Mutating a nanobody against the thioesterase YigI

The target was the medium/long-chain acyl-CoA thioesterase YigI from Hyphomicrobiales.

Target sequence: MTAPFDPAAAGWETVDMSEFMDLIGPVWQRADAAGLLHGLVVEGKHRNRNGVVHGGVMATLLDMALGRVAAEAQGGRRQATISLDLQFLAPVETGEFLVAEGRVVRATRSILFMQGTLRVEDRVCAVGQGVWKILGT

Starting nanobody, numbered sequentially along its chain: QVQLVESGGGLVQPGGSLRLSCAASGFTIGENIVTWVRQAPGKGPEWIAVILQLGGTLRTDSTKGRFTISRDNAKNTLYLQMTSLKPEDTALYYCAKKPDFLTLKFYRGPGTQVTVSS

A model of the two together, with the target as the first chain:
Amino acid sequence: MTAPFDPAAAGWETVDMSEFMDLIGPVWQRADAAGLLHGLVVEGKHRNRNGVVHGGVMATLLDMALGRVAAEAQGGRRQATISLDLQFLAPVETGEFLVAEGRVVRATRSILFMQGTLRVEDRVCAVGQGVWKILGT
Amino acid sequence: QVQLVESGGGLVQPGGSLRLSCAASGFTIGENIVTWVRQAPGKGPEWIAVILQLGGTLRTDSTKGRFTISRDNAKNTLYLQMTSLKPEDTALYYCAKKPDFLTLKFYRGPGTQVTVSS
């Protein structure tokens, strides 16, 4: 057996998460040249009946990651997801480290348009785009 | 054509300060994720700080808060304010534009040398 990827050794830190994300997690984060990144070590609990990562897990990771990138980009105000559309491009296997990257496409006073990817190393496994509402506006 | 040109490096004594500049052309700095990276001799690149599209910033813990990224959108210029410089900060410093969302390709400048020596 190959040794599993160790995010802590690669400079990732766990994210404090709420009850639902604890079921999916642990989720990792790391800042670098691409901005704020989020990662998930894929385990048995994430699999669908075909033995690859469930699309719902991929959607959950990207939803959480884009919301956190949105918050970081604009000073930590809270947001809620209005929409998130994904295209699943490649399967993800148990033991792989799935990384979410996101960016702001456009912002208004109360709306953020977001774009993101899910990747294992250089393999793009999903792309997504969505809309977030800035709360309290 | 995308270009990034760094300046402001040089020889400085420990404890000193420098402000690095990165003049950008071919794209709008305020609409992009733009970053500072350094590379010491014989070592791999080390990310220092990034400024996000809405002005939020992130920086590496290894510099202990001594380095601050900023930008001037009117001048299309990125800055790195460095303070309390130490010999281990000696490196080539360059700015880079965040790769395309679907690729890992970087546009970077040639860099400016910072040397911290007593």

Every structure here was modeled, and every binding outcome was predicted from those models rather than measured.

1. The first mutant combined L52R in CDR2 with L102Y in CDR3 and was computed to be strongly unfavorable. Binder L52 had rested against target E72 and A73, while binder L102 had only grazed target T117, R119 and V127. An arginine might have been expected to pair with E72, but the mutant had no reliable pose, so contacts could not explain the result. The starting design remained the current lead.

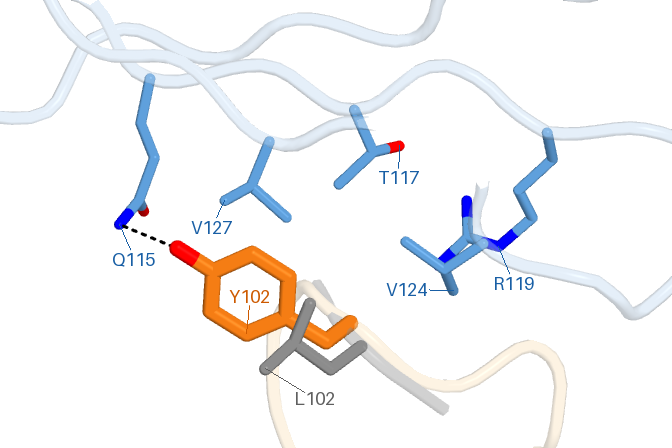
L102Y is shown with the old side chain in gray, the new one in orange, and target residues including T117, R119 and V127 in blue. Dashes in these pictures mark polar contacts in a single prediction; the discussion ignores those that don't recur across predictions.

2. For F101W with F106R, both in CDR3, the predicted effect was strongly negative. Binder F101 had lain across target strand residues E101 to R103 and Q115 to T117, and binder F106 had touched target loop residue A33. No dependable complex emerged. Tryptophan may have been too bulky for the strand patch, or arginine too polar for the alanine.

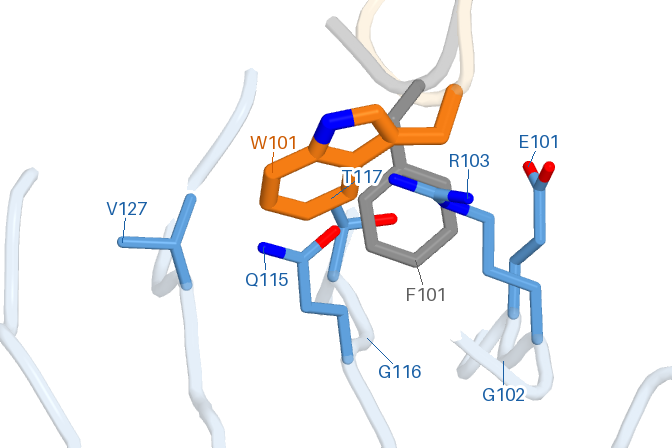
F101W is shown with target E101 to R103 and Q115 to T117.

3. Pairing L52F with F101I was computed to be unfavorable. Binder F52 kept target E72 and A73 and reached target G35, which binder L58 stopped touching. Binder I101 covered the same strand residues as the phenylalanine and made a backbone hydrogen bond to target R119. With so much preserved, the contacts offered no clear reason for the decline.

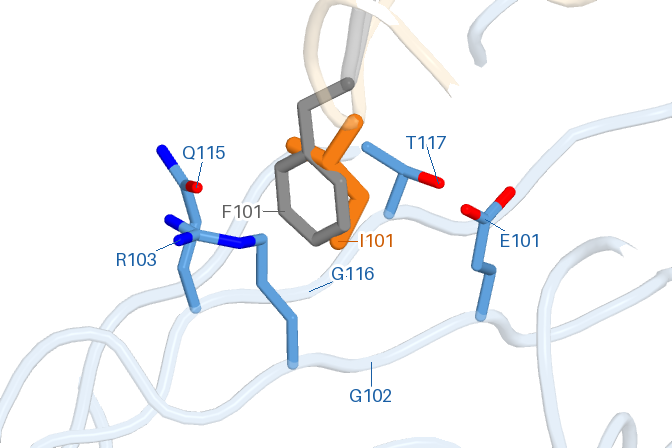
F101I appears beside target E101, R103, Q115 and T117.

4. L58F in CDR2 and L104I in CDR3 together had a positive predicted effect. Binder F58 retained target A31, L36 and E72, while the contact with target G35 passed to binder V50. Binder I104 lay against target R119 and D122, as leucine had. Elsewhere, binder L52 lost target E72 and A73, and binder L54 lost target Q74. The broad ring may have covered the nonpolar A31 and L36 more fully, although neither mutation was tested alone. This mutant became the current lead.

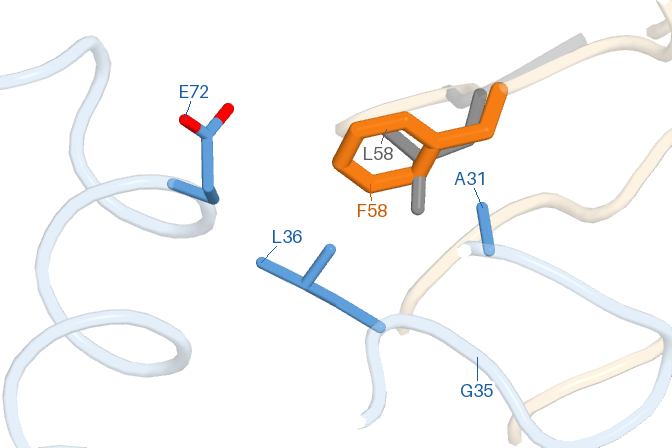
L58F is shown with target A31, G35, L36 and E72.

5. The CDR3 mutations P99A and F101L were computed to be favorable. Binder position 99 had no persistent target contact before or after. Binder L101 kept target R103, Q115 and G116, exchanged T117 for E101, and took over a backbone hydrogen bond to target R119 from binder L102. Binder Q53 gained target R103, and binder K98 shifted its packing from target E101 to A34. Removing the proline's constraint or shrinking the side chain at 101 may have let the loop settle differently. Both mutations were carried forward.

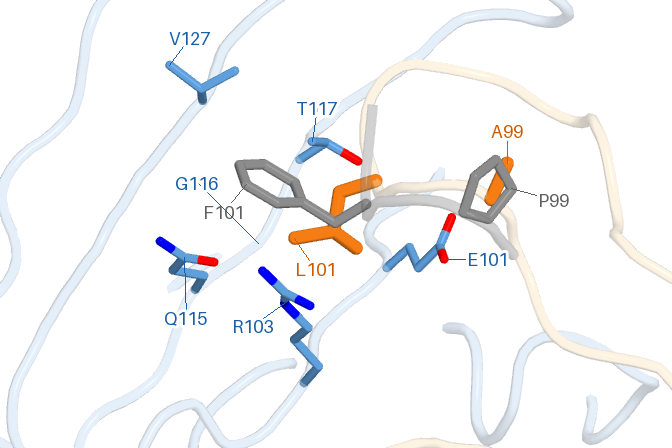
F101L and P99A are shown with target E101, R103, Q115, G116 and T117.

6. With I33L in CDR1 and F106I in CDR3, the predicted effect was strongly negative. Binder I33 had brushed target A33 to G35, G102 and R103, and binder F106 had leaned on target A33 and A34. The mutant could not be placed reliably. Both mutations preserved hydrophobicity, which suggested that shape mattered at one or both positions.

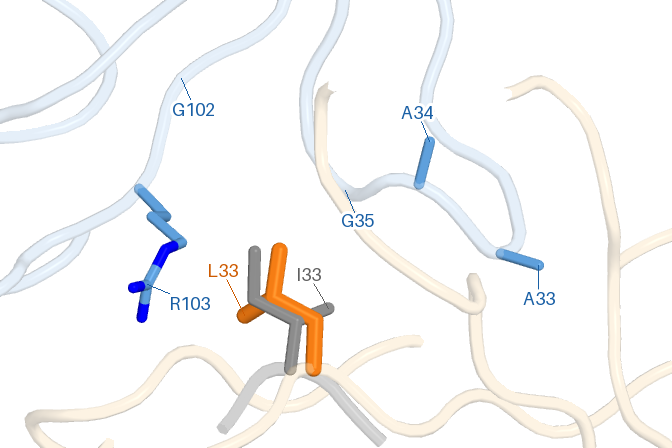
I33L appears with target A33, A34, G35, G102 and R103.

7. T35W in CDR1, together with F58M, was computed to be highly unfavorable. Binder T35 had sat against target A33, and binder F58 against target A31, L36 and E72. There was no trustworthy pose to inspect. Tryptophan is much larger than threonine and may have crowded the target loop, but the loss of the ring at 58 could also have contributed.

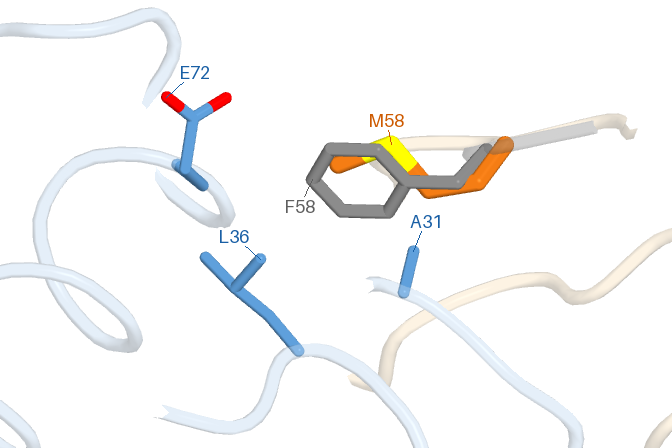
F58M is laid onto the earlier design's pose beside target A31, L36 and E72.

8. The predicted effect of L101K with I104Y was negative and large. Of the leucine's partners, binder K101 kept only target R103, placing positive charges close together, and the backbone hydrogen bond to target R119 disappeared. Binder Y104 kept R119 but left target D122 for D32 and A34, hydrogen bonding to D32. Binder framework residue W47 also lost target A33. Repulsion and reduced coverage of the strands plausibly outweighed the new hydrogen bond.

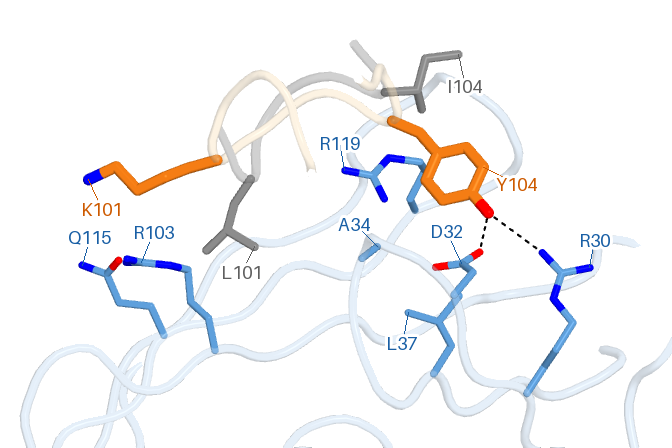
L101K and I104Y are shown with target D32, A34, R103 and R119.

9. A mutant carrying L52I and the reversion F58L was computed to be strongly unfavorable. Binder L52 had only skimmed target G35 and L36, whereas I52 settled against target E72 and A73. Binder L58 kept target A31 and L36 but lost E72. Binder I33 gained target A34, and binder Q53 lost target R103. Isoleucine branches next to the backbone and may have altered how CDR2 sat, though its effect could not be separated from removal of the ring.

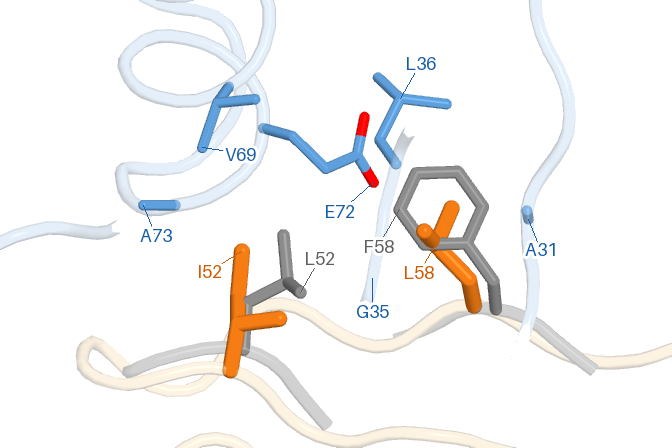
F58L and L52I appear with target A31, L36, E72 and A73.

10. For the reversion I104L combined with K105E in CDR3, the predicted effect was positive. Binder L104 touched target R119 and D122 just as isoleucine had, binder position 105 had no lasting contact in either form, and binder K98 lost target A34. These contacts did not explain the gain. Leucine may have fitted better, or the charge reversal may have suited a loop facing the target's arginines. Both mutations entered the current lead.

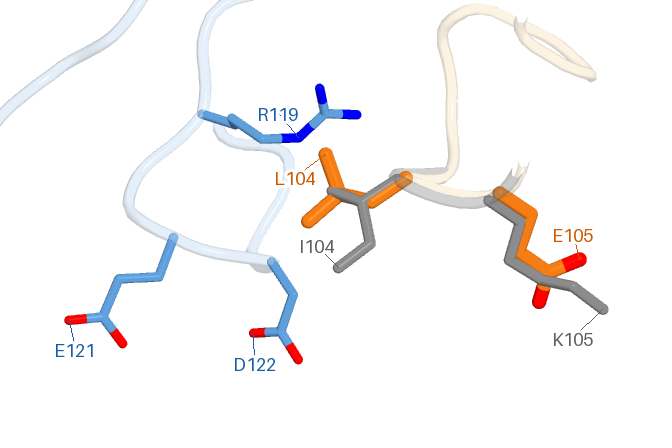
I104L and K105E are shown with target R119, E121 and D122.

11. F58M with L101I was computed to be unfavorable. Both new side chains kept their predecessors' partners, with binder M58 adding target G35 and binder I101 adding target G102 and T117. Binder W47 also gained a hydrogen bond to the backbone of target D32. Touching more of the target thus did not ensure better predicted binding, and the cause of the decline remained unclear.

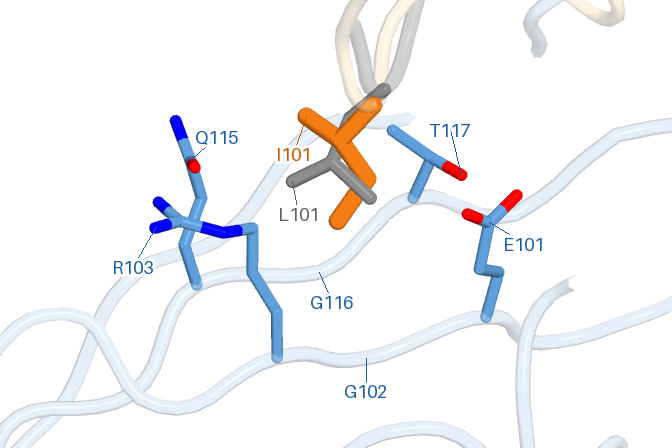
L101I is shown against target E101 to R103 and Q115 to T117.

12. T35R and L104G had a strongly negative predicted effect. Binder T35 had met target A33, and binder L104 had met target R119 and D122, but the mutant gave no convincing pose. Like the earlier tryptophan, arginine may have been too large at 35. Glycine at 104 also removed a contacting side chain and may have loosened CDR3.

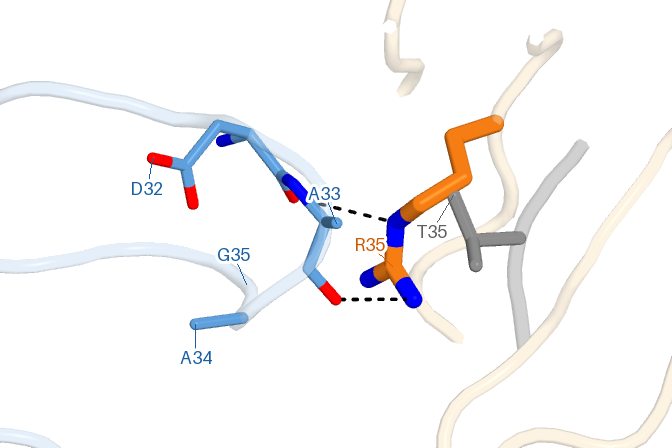
T35R appears beside target D32, A33, A34 and G35.

13. Introducing L52K and L104P was computed to be highly unfavorable. Binder K52 turned the leucine's contact with target helix residue E72 into a salt bridge. Binder P104, however, lost target R119 and scarcely reached D122. Binder V50 and L54 lost target G35 and Q74, respectively, while binder I33 gained target A34. Any benefit from the salt bridge was apparently outweighed, perhaps by lost packing or by proline's restriction of the backbone.

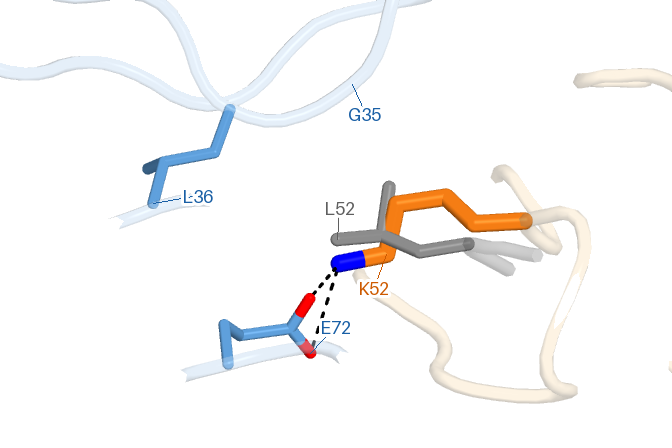
L52K is shown with target G35, L36 and E72.

14. When L52I was paired with K98E in CDR3, the predicted effect was strongly negative. Binder L52 had touched target E72, and binder K98 had formed a salt bridge with target E101 despite lying near the positive target R119. No reliable pose was found. Glutamate would be expected to repel E101, but L52I had also appeared in mutant 9, so the charge reversal could not take all the blame.

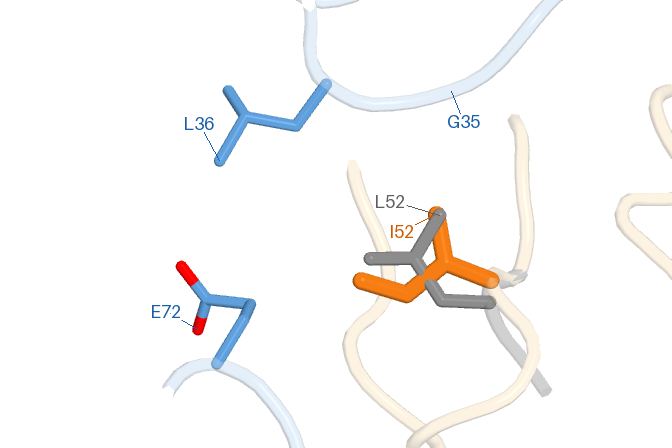
L52I is laid onto the earlier design's pose beside target G35, L36 and E72.

15. The combination of F58M and the reversion L101F was computed to be unfavorable. Binder M58 again added target G35 to the ring's former partners. Binder F101 gained target T117 but lost target E101 and the backbone hydrogen bond to R119. Since mutant 11 had kept that bond and still declined, the flexible methionine they shared may have been a poorer fit than phenylalanine at 58.

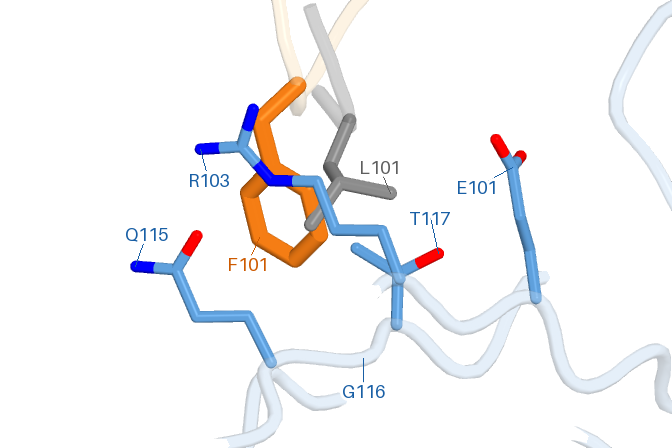
L101F appears with target E101, R103, Q115, G116 and T117.

16. L54I in CDR2, made alongside L101F, had a negative predicted effect. Binder L54 had spanned target A73, Q74 and A107, whereas I54 reached only A73. Binder F101 added target G102 and T117 but lacked the backbone hydrogen bond to R119. Binder K98 gained packing against target E101, and binder L52 lost target E72. Either the reduced CDR2 contact or the altered CDR3 fit could have been responsible.

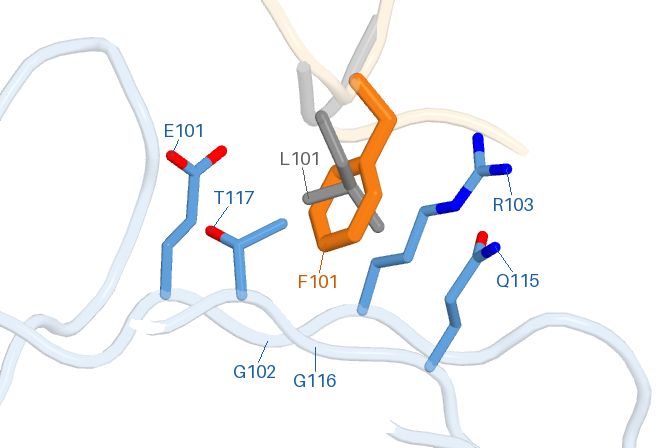
L101F is shown with target E101 to R103 and Q115 to T117.

17. Restoring starting residues through F58L and L101F was computed to be unfavorable. Binder L58 kept the ring's partners, although binder V50 lost target G35. Binder F101 again spread onto target G102 and T117 without the hydrogen bond to R119. Every mutant containing L101F had lost that bond and declined, which supported leucine at 101 without isolating its effect.

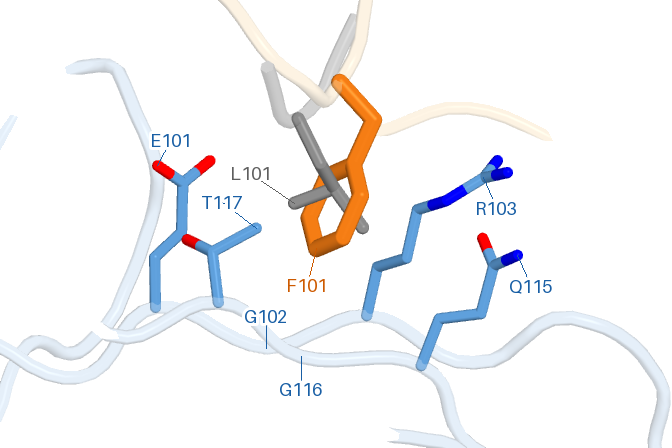
L101F appears beside target E101, G102, R103, Q115, G116 and T117.

18. For L102A with L104E, the predicted effect was negative. Binder L102 had lightly touched target T117, R119, V124 and V127, and alanine grazed only R119 and V124. Binder E104 formed a salt bridge with target R119 in place of leucine's packing against R119 and D122. Binder K98 gained packing against target E101, while binder L52 lost target E72. The charge pair may not have repaid the cost of shedding water and losing nonpolar surface.

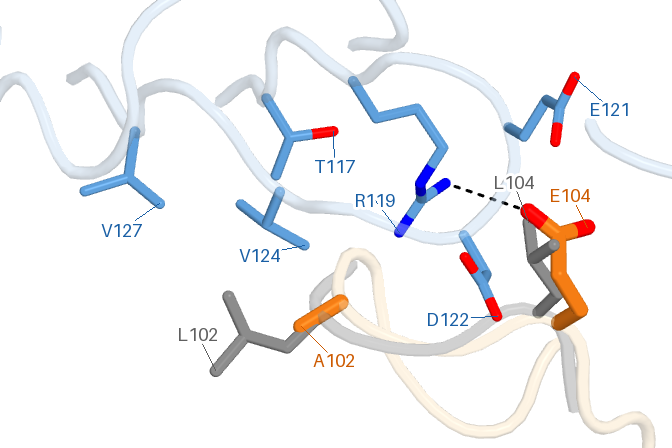
L104E and L102A are shown with target T117, R119, D122, V124 and V127.

The best design overall was mutant 10, which differed from the start by L58F, P99A, F101L and K105E. It was computed to be far more favorable than the starting nanobody, and its interface was modeled with confidence.

Final sequence: QVQLVESGGGLVQPGGSLRLSCAASGFTIGENIVTWVRQAPGKGPEWIAVILQLGGTFRTDSTKGRFTISRDNAKNTLYLQMTSLKPEDTALYYCAKKADLLTLEFYRGPGTQVTVSS

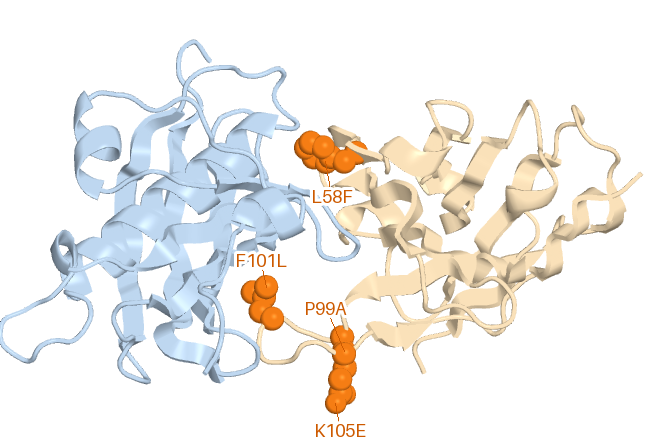
The whole final complex is shown with the target in pale blue, the binder in pale orange, and the side chains that differ from the start as orange spheres.

On this target, the predictions favored well-fitted nonpolar side chains, although each preference was inferred from paired mutations. In CDR2, they favored an aromatic F58 against target A31, L36 and E72, with leucines at 52 and 54 along target E72 to Q74. In CDR3, they favored L101 on the target strands with its backbone bonded to target R119, L104 against target R119 and D122, and F106 on target A33 and A34. The binder's small T35 and framework W47 also met target A33. Polar support came from binder Q53, hydrogen bonded to the backbone of target V104, and binder K98, paired with target E101. Binder A99 and E105 accompanied gains without steady contacts of their own.

The predictions disfavored mutants with bulky residues at binder position 35, a positive charge at 101 beside target R103, a negative charge at 98, or any tested replacement of L52 or F106. The same held for glycine, proline, tyrosine or glutamate at 104. Mutants that gained a salt bridge or side-chain hydrogen bond while giving up existing packing were predicted to bind less well.